Researcher: Which surface of the target does this nanobody cover?

Modeller: A patch of the ribosome assembly RNA-binding protein YhbY, from Eubacteriales, where a beta strand, two helical stretches and the N-terminal loop meet. All structures and outcomes here are computed rather than measured, so real binding may differ.

Researcher: The target sequence is: MAINGNQRAYLRAEANSLDSLLHIGKDDVNENIITELDNLLRTRELVKVTVLKTNTTPIKELANDLAEKTAADIVQVIGRKFVLYKFSEELAKKGKTIYNL

The starting nanobody is: QVQLVESGGGSVQAGGSLRLSCAASGSTSSIWVMGWFRQAPGKEREGVAALRTRSGRTYYADSVKGRFTVSLDNAKNTVYLQMNSLKPEDTALYYCAAGLILYGYSLEPEDYDYWGQGTQVTVSA

Here is the predicted structure of the unmutated complex.
Amino acid sequence: MAINGNQRAYLRAEANSLDSLLHIGKDDVNENIITELDNLLRTRELVKVTVLKTNTTPIKELANDLAEKTAADIVQVIGRKFVLYKFSEELAKKGKTIYNL
Amino acid sequence: QVQLVESGGGSVQAGGSLRLSCAASGSTSSIWVMGWFRQAPGKEREGVAALRTRSGRTYYADSVKGRFTVSLDNAKNTVYLQMNSLKPEDTALYYCAAGLILYGYSLEPEDYDYWGQGTQVTVSA
Repeated sequence: MAINGNQRAYLRAEANSLDSLLHIGKDDVNENIITELDNLLRTRELVKVTVLKTNTTPIKELANDLAEKTAADIVQVIGRKFVLYKFSEELAKKGKTIYNL
Repeated sequence: QVQLVESGGGSVQAGGSLRLSCAASGSTSSIWVMGWFRQAPGKEREGVAALRTRSGRTYYADSVKGRFTVSLDNAKNTVYLQMNSLKPEDTALYYCAAGLILYGYSLEPEDYDYWGQGTQVTVSA
């Protein structure tokens, strides 16, 4: 189920203290980047991504494309960073989901 | 820049059907979600249905599930809202909206960047 505006506001506050776990450089989105992002979302649920200046793709297009390909929700797009959220069924089975939604 | 033009509104008896259209023009390749919203007099604008333009994923308000269907004709850059089994409480001004960023809950009006002028739907008892 997609997050609503209140849940997104909560996640934006949580994301302020996050470091970027994925940096997208000169190469555009590929299977390796998607696989890495899927793994990060599965284990962390909330993931900050930085797009390096060497990548000329518009940030909104990258964020939208990756959100669709990973079935994640966009929490925030600011500057050259964006934050994705995805509920982890793996963590939920263990009672270890990280964020209180 | 995106322009949205709704059409297809009108008056219908309860139980009837209407099909709304929203033609998008301008920078349509930047649109990632299309939504339908409605506003009755004295009420806040509420989300009705939305469609993500790339995946085709759809979202519906609980009040319209099973009765309304949103669809997209990519060739015409036109989104449709098929409204069946209409009720008097569906009476409202219906707006088309376009969003450039895929925020999670697609029925939030604050998440949309461009809006049409609206088309009136009136359902008589």

Numbering runs sequentially along each chain, without an antibody scheme. The binder's Gly104, in CDR3, grazes the target's Ala2, Ile3, Arg8, Asp73 and Ile74. Any binding benefit from p.Gly104Ala?

Modeller: None; it's a predicted liability. Alanine rests against target Ile3, Arg8 and Asp73 and forms a backbone hydrogen bond with Ile74, but binder Tyr105 loses its backbone bond to target Ile3. The added methyl may shift the loop. The starting design remains the current lead.

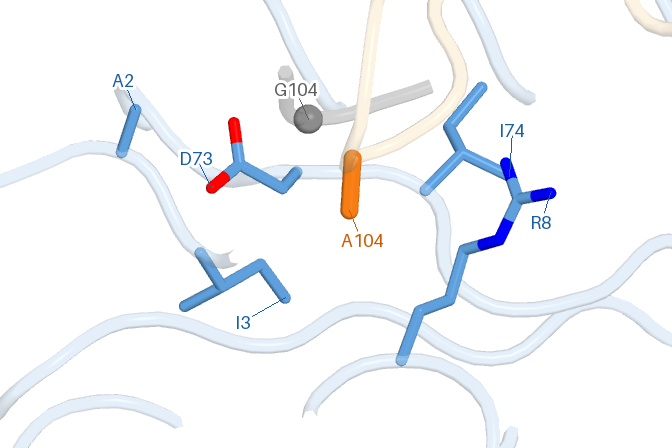
The p.Gly104Ala site near target Ile3, Arg8, Asp73 and Ile74, with the old residue gray, the new orange and the target blue. Dashes in these pictures mark polar contacts in a single prediction; the text goes by what most predictions agree on, which may be fewer bonds.

Researcher: In CDR3, Leu102 lies against the target's helical Asn64 and Glu68, its backbone hydrogen-bonding to Asn64. Is p.Leu102Ala deleterious to binding?

Modeller: No, it's predicted to be advantageous, and this variant becomes the current lead. Alanine gives up the packing but keeps the hydrogen bond, suggesting that the backbone matters here and a small side chain fits more easily.

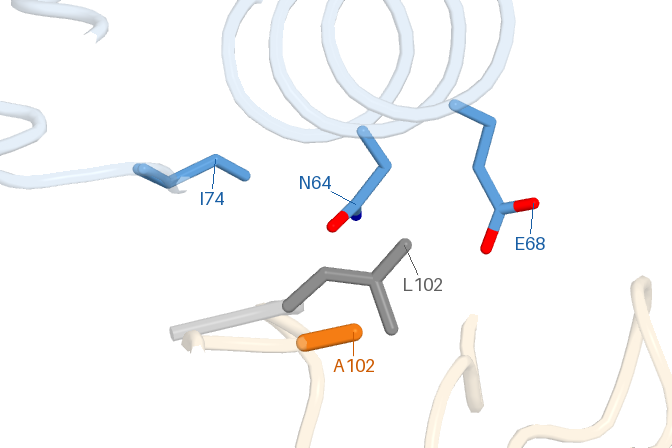
The p.Leu102Ala site with target Asn64, Glu68 and Ile74.

Researcher: Trp32 in CDR1 contacts target Asn64 and Asp65, while Ile101 in CDR3 contacts target Lys60, Ile74 and Val77. True or false: p.Trp32Tyr+p.Ile101Asp binds less tightly than the current lead.

Modeller: True, far less tightly in the prediction, with no reliable placement on the target. Putting a charge against nonpolar residues is a plausible cause, but this pair can't separate the two mutations.

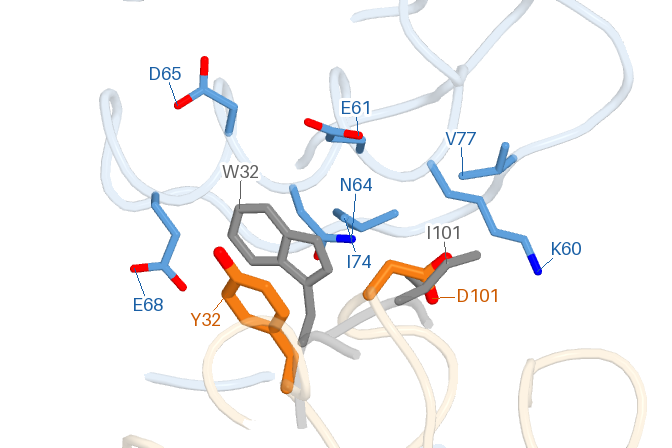
The p.Trp32Tyr+p.Ile101Asp sites with target Lys60, Asn64, Asp65, Ile74 and Val77.

Researcher: Ser55 in CDR2 just brushes target Glu68. Would p.Ser55His hurt how the binder sticks?

Modeller: No, no real effect is expected, so serine stays. Histidine leans on Glu68 and hydrogen-bonds to it. Elsewhere, binder Tyr105 engages target Arg8, and binder Asp113 forms a salt bridge with target Lys60. The cost of shedding water may offset these polar gains.

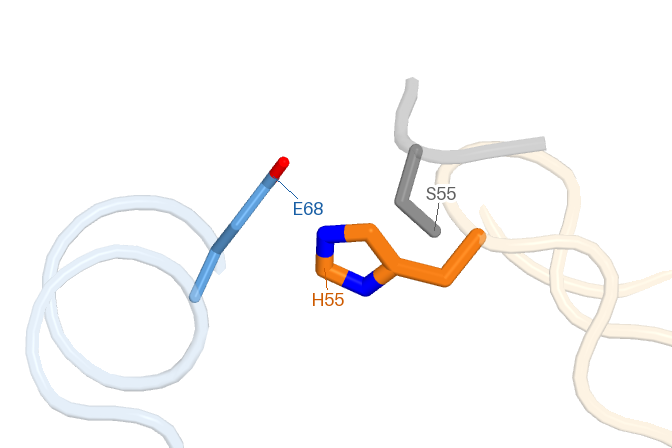
The p.Ser55His site with target Glu68.

Researcher: Binder Gly104 lightly touches target Ala2, Ile3, Arg8 and Asp73. Is the p.Gly104Asn variant a stronger binder than the current lead?

Modeller: No, it's modelled as far weaker. Asparagine does contact Ala2 and Asp73, but the loop may need glycine's compactness or backbone freedom.

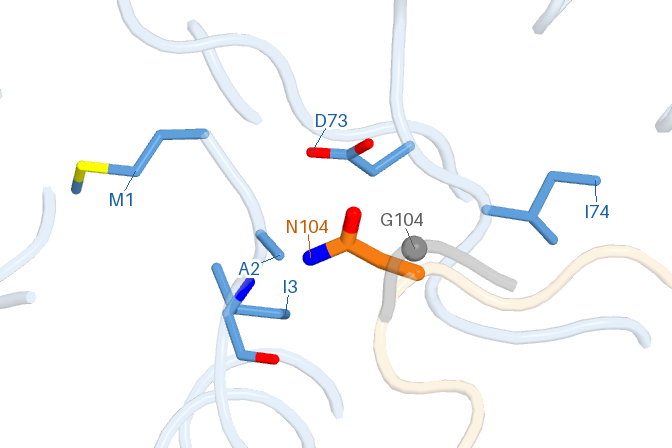
The p.Gly104Asn site with target Ala2, Ile3, Asp73 and Ile74.

Researcher: Glu108 in CDR3 skims target Asn4, Gly5 and Arg8. Any binding benefit from p.Glu108His?

Modeller: No predicted benefit and no harm, so glutamate stays. Histidine only grazes Gly5 and Arg8, while binder Leu100 gains contact with target Lys60. Position 108 seems peripheral.

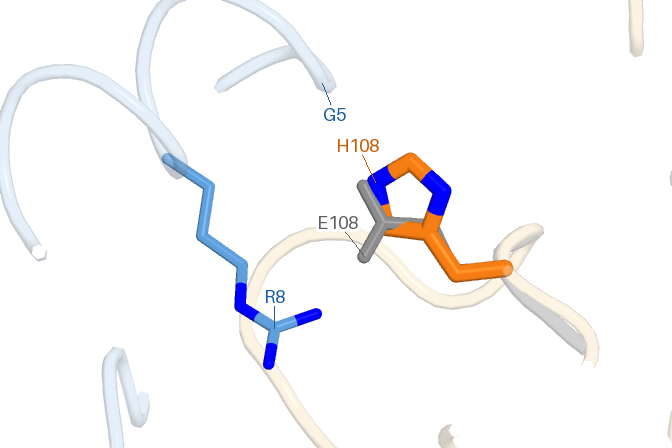
The p.Glu108His site with target Gly5 and Arg8, the old binder overlaid on the new pose.

Researcher: Tyr103 in CDR3 rests on target Arg8 and Ile74, and binder Gly104 lightly meets the target's N-terminal region and Asp73. Is p.Tyr103Phe+p.Gly104Glu deleterious to binding?

Modeller: Yes, it's computed to be deleterious. Phenylalanine lies along the target strand from Ile74 to Val77. Glutamate hydrogen-bonds to target Ile3 and, through its own backbone, to Arg8 and Ile74, but sits against the negatively charged Asp73. Repulsion or the loss of glycine may outweigh those bonds, though neither mutation is isolated.

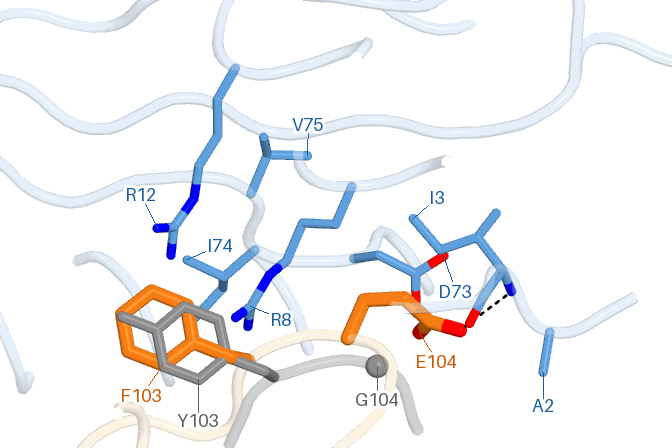
The p.Tyr103Phe+p.Gly104Glu sites with target Ile3, Arg8, Asp73, Ile74 and Val75.

Researcher: Binder Ile101 nestles among target Lys60, Ile74 and Val77. True or false: p.Ile101Asp alone binds less tightly than the current lead.

Modeller: True, predicted binding is far weaker, and no trustworthy pose emerges. Aspartate is therefore damaging even with binder Trp32 intact. Despite the nearby lysine, this spot probably offers mostly hydrocarbon, a poor replacement for the water around a carboxylate.

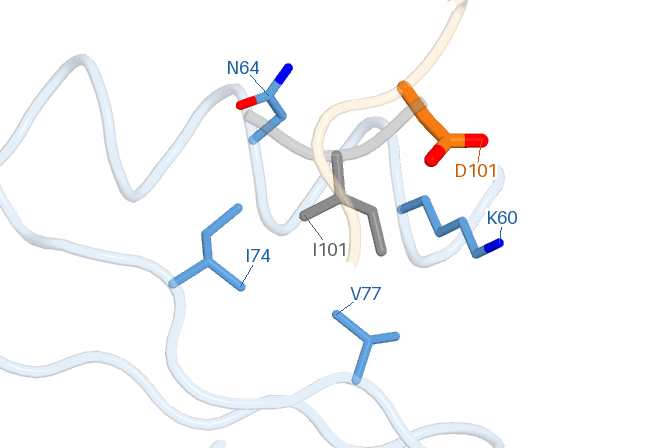
The p.Ile101Asp site with target Lys60, Asn64, Ile74 and Val77.

Researcher: Binder Ala102 hydrogen-bonds through its backbone to target Asn64. Would p.Ala102Trp hurt binding?

Modeller: Yes, it's predicted to hurt badly, leaving the binder's placement uncertain. With alanine ahead of both leucine and tryptophan, I infer there is little room beside the helix.

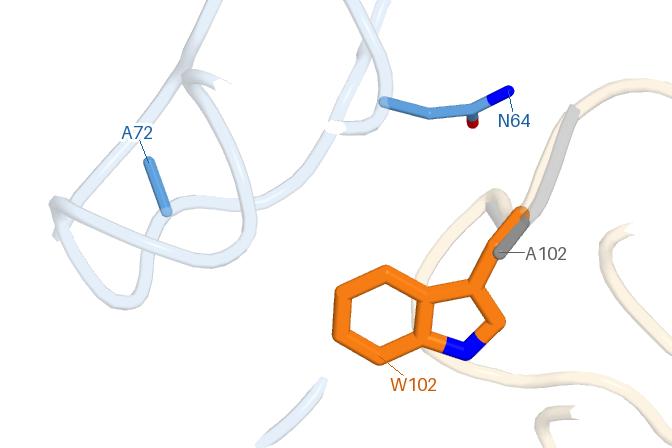
The p.Ala102Trp site with target Asn64 and Ala72.

Researcher: Binder Ser55 has only a glancing contact with target Glu68. Is the p.Ser55Glu variant a stronger binder than the current lead?

Modeller: No, it's modelled as equivalent and isn't kept. The new glutamate finds no stable partner on the target, perhaps avoiding the like charge. Binder Arg57 and Asp113 gain salt bridges to target Asp73 and Lys60 respectively, and binder Tyr105 meets target Arg8, without net benefit.

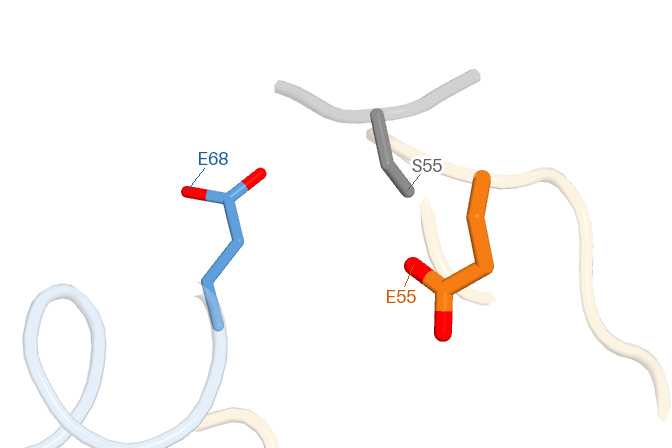
The p.Ser55Glu site with target Glu68.

Researcher: Binder Gly104 sits just within reach of target Ala2, Ile3, Arg8 and Asp73. Any binding benefit from p.Gly104Ser?

Modeller: None; it's a large predicted liability. Serine presses against Ile3 and Asp73. When even small replacements lose, the likely explanation is a backbone shape or close approach that suits glycine best.

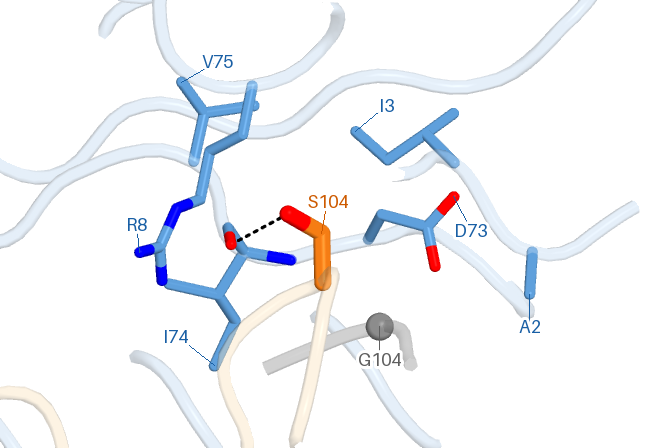
The p.Gly104Ser site with target Ala2, Ile3, Arg8 and Asp73.

Researcher: Binder Ile101 contacts target Lys60, Ile74 and Val77. Tyr105, also in CDR3, touches target Asn4 and shares a backbone hydrogen bond with Ile3. Is p.Ile101Met+p.Tyr105Lys deleterious to binding?

Modeller: No, it's predicted to be neutral, and the current lead stands. Methionine contacts target Lys60, Asn64 and Ile74, while lysine lies against target Ala2 and Ile3 and keeps the backbone bond. Both positions seem tolerant of these changes, although opposing effects could cancel.

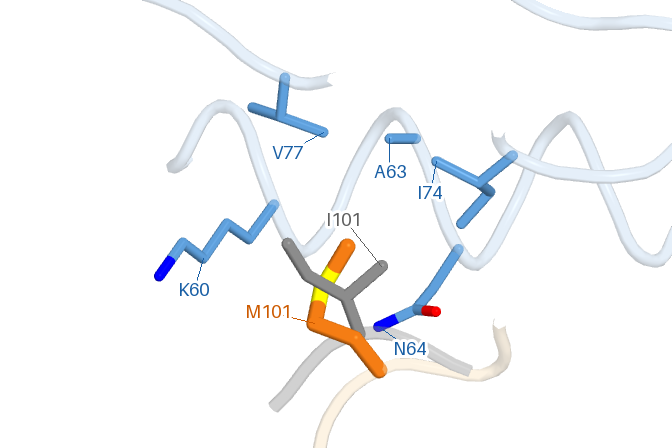
The p.Ile101Met site with target Lys60, Asn64, Ile74 and Val77.

Researcher: Binder Ile101 leans on target Lys60, Ile74 and Val77, while binder Gly104 brushes target Ala2, Ile3, Arg8 and Asp73. True or false: p.Ile101Asn+p.Gly104Ile binds less tightly than the current lead.

Modeller: True, it's computed to bind far less tightly, with no dependable pose from which to read contacts. A polar amide on a nonpolar patch and a branched side chain in place of glycine could both contribute, but their shares are unknown.

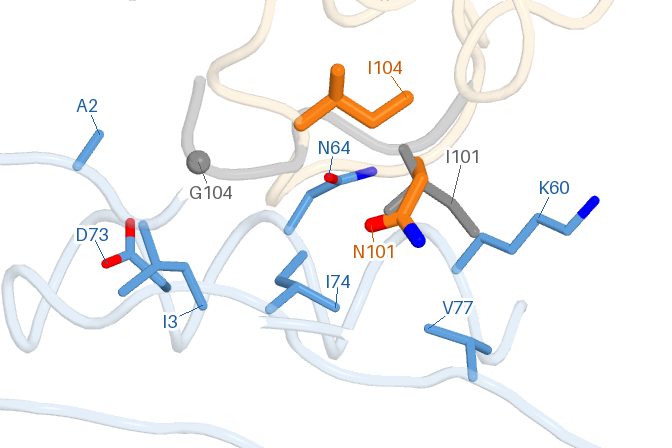
The p.Ile101Asn+p.Gly104Ile variant overlaid on the earlier design's pose, with target Ile3, Lys60, Asp73, Ile74 and Val77.

Researcher: In CDR3, Leu100 hydrogen-bonds through its backbone to target Asn64, and neighboring binder Ile101 sits on target Lys60, Ile74 and Val77. Would p.Leu100Tyr+p.Ile101Val hurt how the binder sticks?

Modeller: No, it's actually expected to help, and both mutations join Ala102 in the current lead. Tyrosine keeps the backbone bond, valine keeps the same partners, and binder Tyr105 gains contact with target Ala2. Such similar contacts don't clearly explain the gain, and neither mutation can take sole credit.

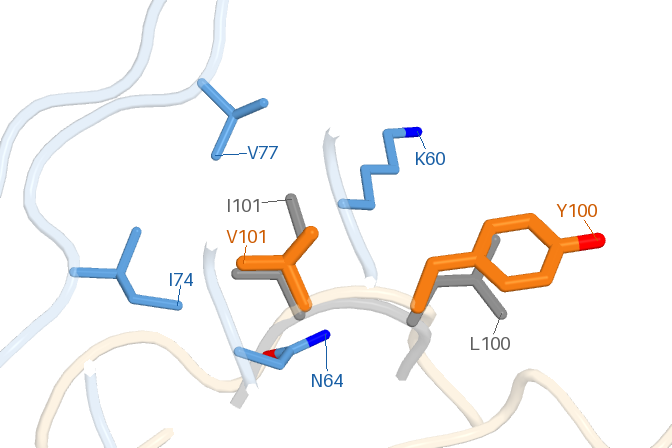
The p.Leu100Tyr+p.Ile101Val sites with target Lys60, Asn64, Ile74 and Val77.

Researcher: In this background, binder Ser55 still only skims target Glu68. Is the p.Ser55His variant a stronger binder than the current lead?

Modeller: No, it's predicted to be weaker, so serine stays. Histidine again rests on Glu68 and hydrogen-bonds to it, and binder Gly104 gains a backbone bond with target Ile74. However, binder Trp32 and Glu108 lose their packing against target Glu61 and Gly5 respectively. Histidine may nudge the binder's position, at a cost that depends on the background, since it is neutral in the earlier lead.

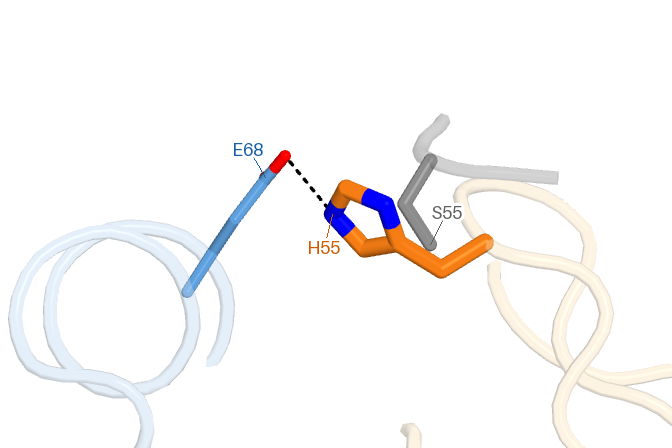
The p.Ser55His site beside target Glu68.

Researcher: Binder Tyr105 lies along target Ala2, Ile3 and Asn4, with a backbone hydrogen bond to Ile3. Any binding benefit from p.Tyr105Asp?

Modeller: Yes, a large predicted benefit, and it becomes the current lead. Aspartate keeps the backbone bond and the Asn4 contact but gives up the packing against Ala2 and Ile3. A short, polar side chain may suit this spot beside the target's loop, though the contacts alone don't explain so large a gain.

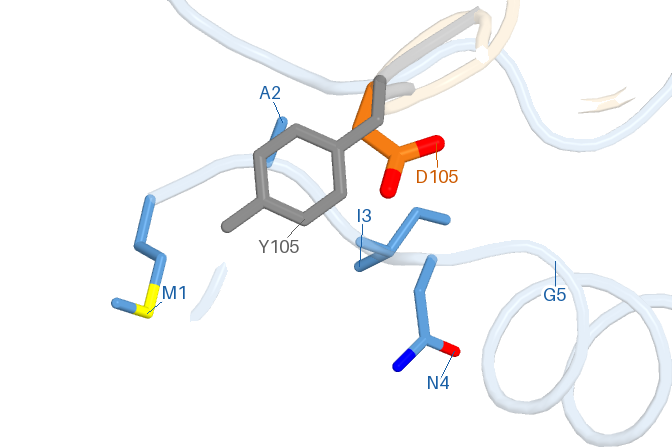
The p.Tyr105Asp site with target Ala2, Ile3 and Asn4.

Researcher: Which design is best overall?

Modeller: The one carrying p.Leu100Tyr+p.Ile101Val+p.Leu102Ala+p.Tyr105Asp, which is predicted to bind far better than the start and has a confidently modelled interface.

Its sequence is: QVQLVESGGGSVQAGGSLRLSCAASGSTSSIWVMGWFRQAPGKEREGVAALRTRSGRTYYADSVKGRFTVSLDNAKNTVYLQMNSLKPEDTALYYCAAGYVAYGDSLEPEDYDYWGQGTQVTVSA

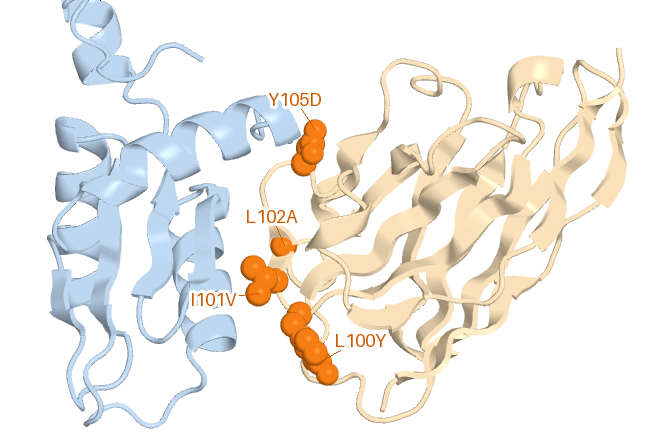
The whole final complex, with the target pale blue, the binder pale orange and the side chains that differ from the start as orange spheres.

Researcher: What does this target want from a binder?

Modeller: The predictions favor a close-fitting CDR3 held by backbone hydrogen bonds, from binder positions 100 and 102 to target Asn64 and from 105 to target Ile3. They prefer a nonpolar side chain at 101 against target Ile74 and Val77, with valine doing well alongside tyrosine at 100, then small alanine at 102, glycine at 104 and aspartate at 105.

Around these, binder Tyr103 covers the target strand and binder Trp32 rests on the helix, while binder Arg52 and Asp111 form salt bridges with target Glu68 and Arg8 respectively, though no variant isolates these four. The substitutions at binder positions 55 and 108 bring no predicted gain. The predictions argue against aspartate, and probably other polar residues, at 101, against bulk at 102, and against replacing Gly104, even when the replacement adds contacts.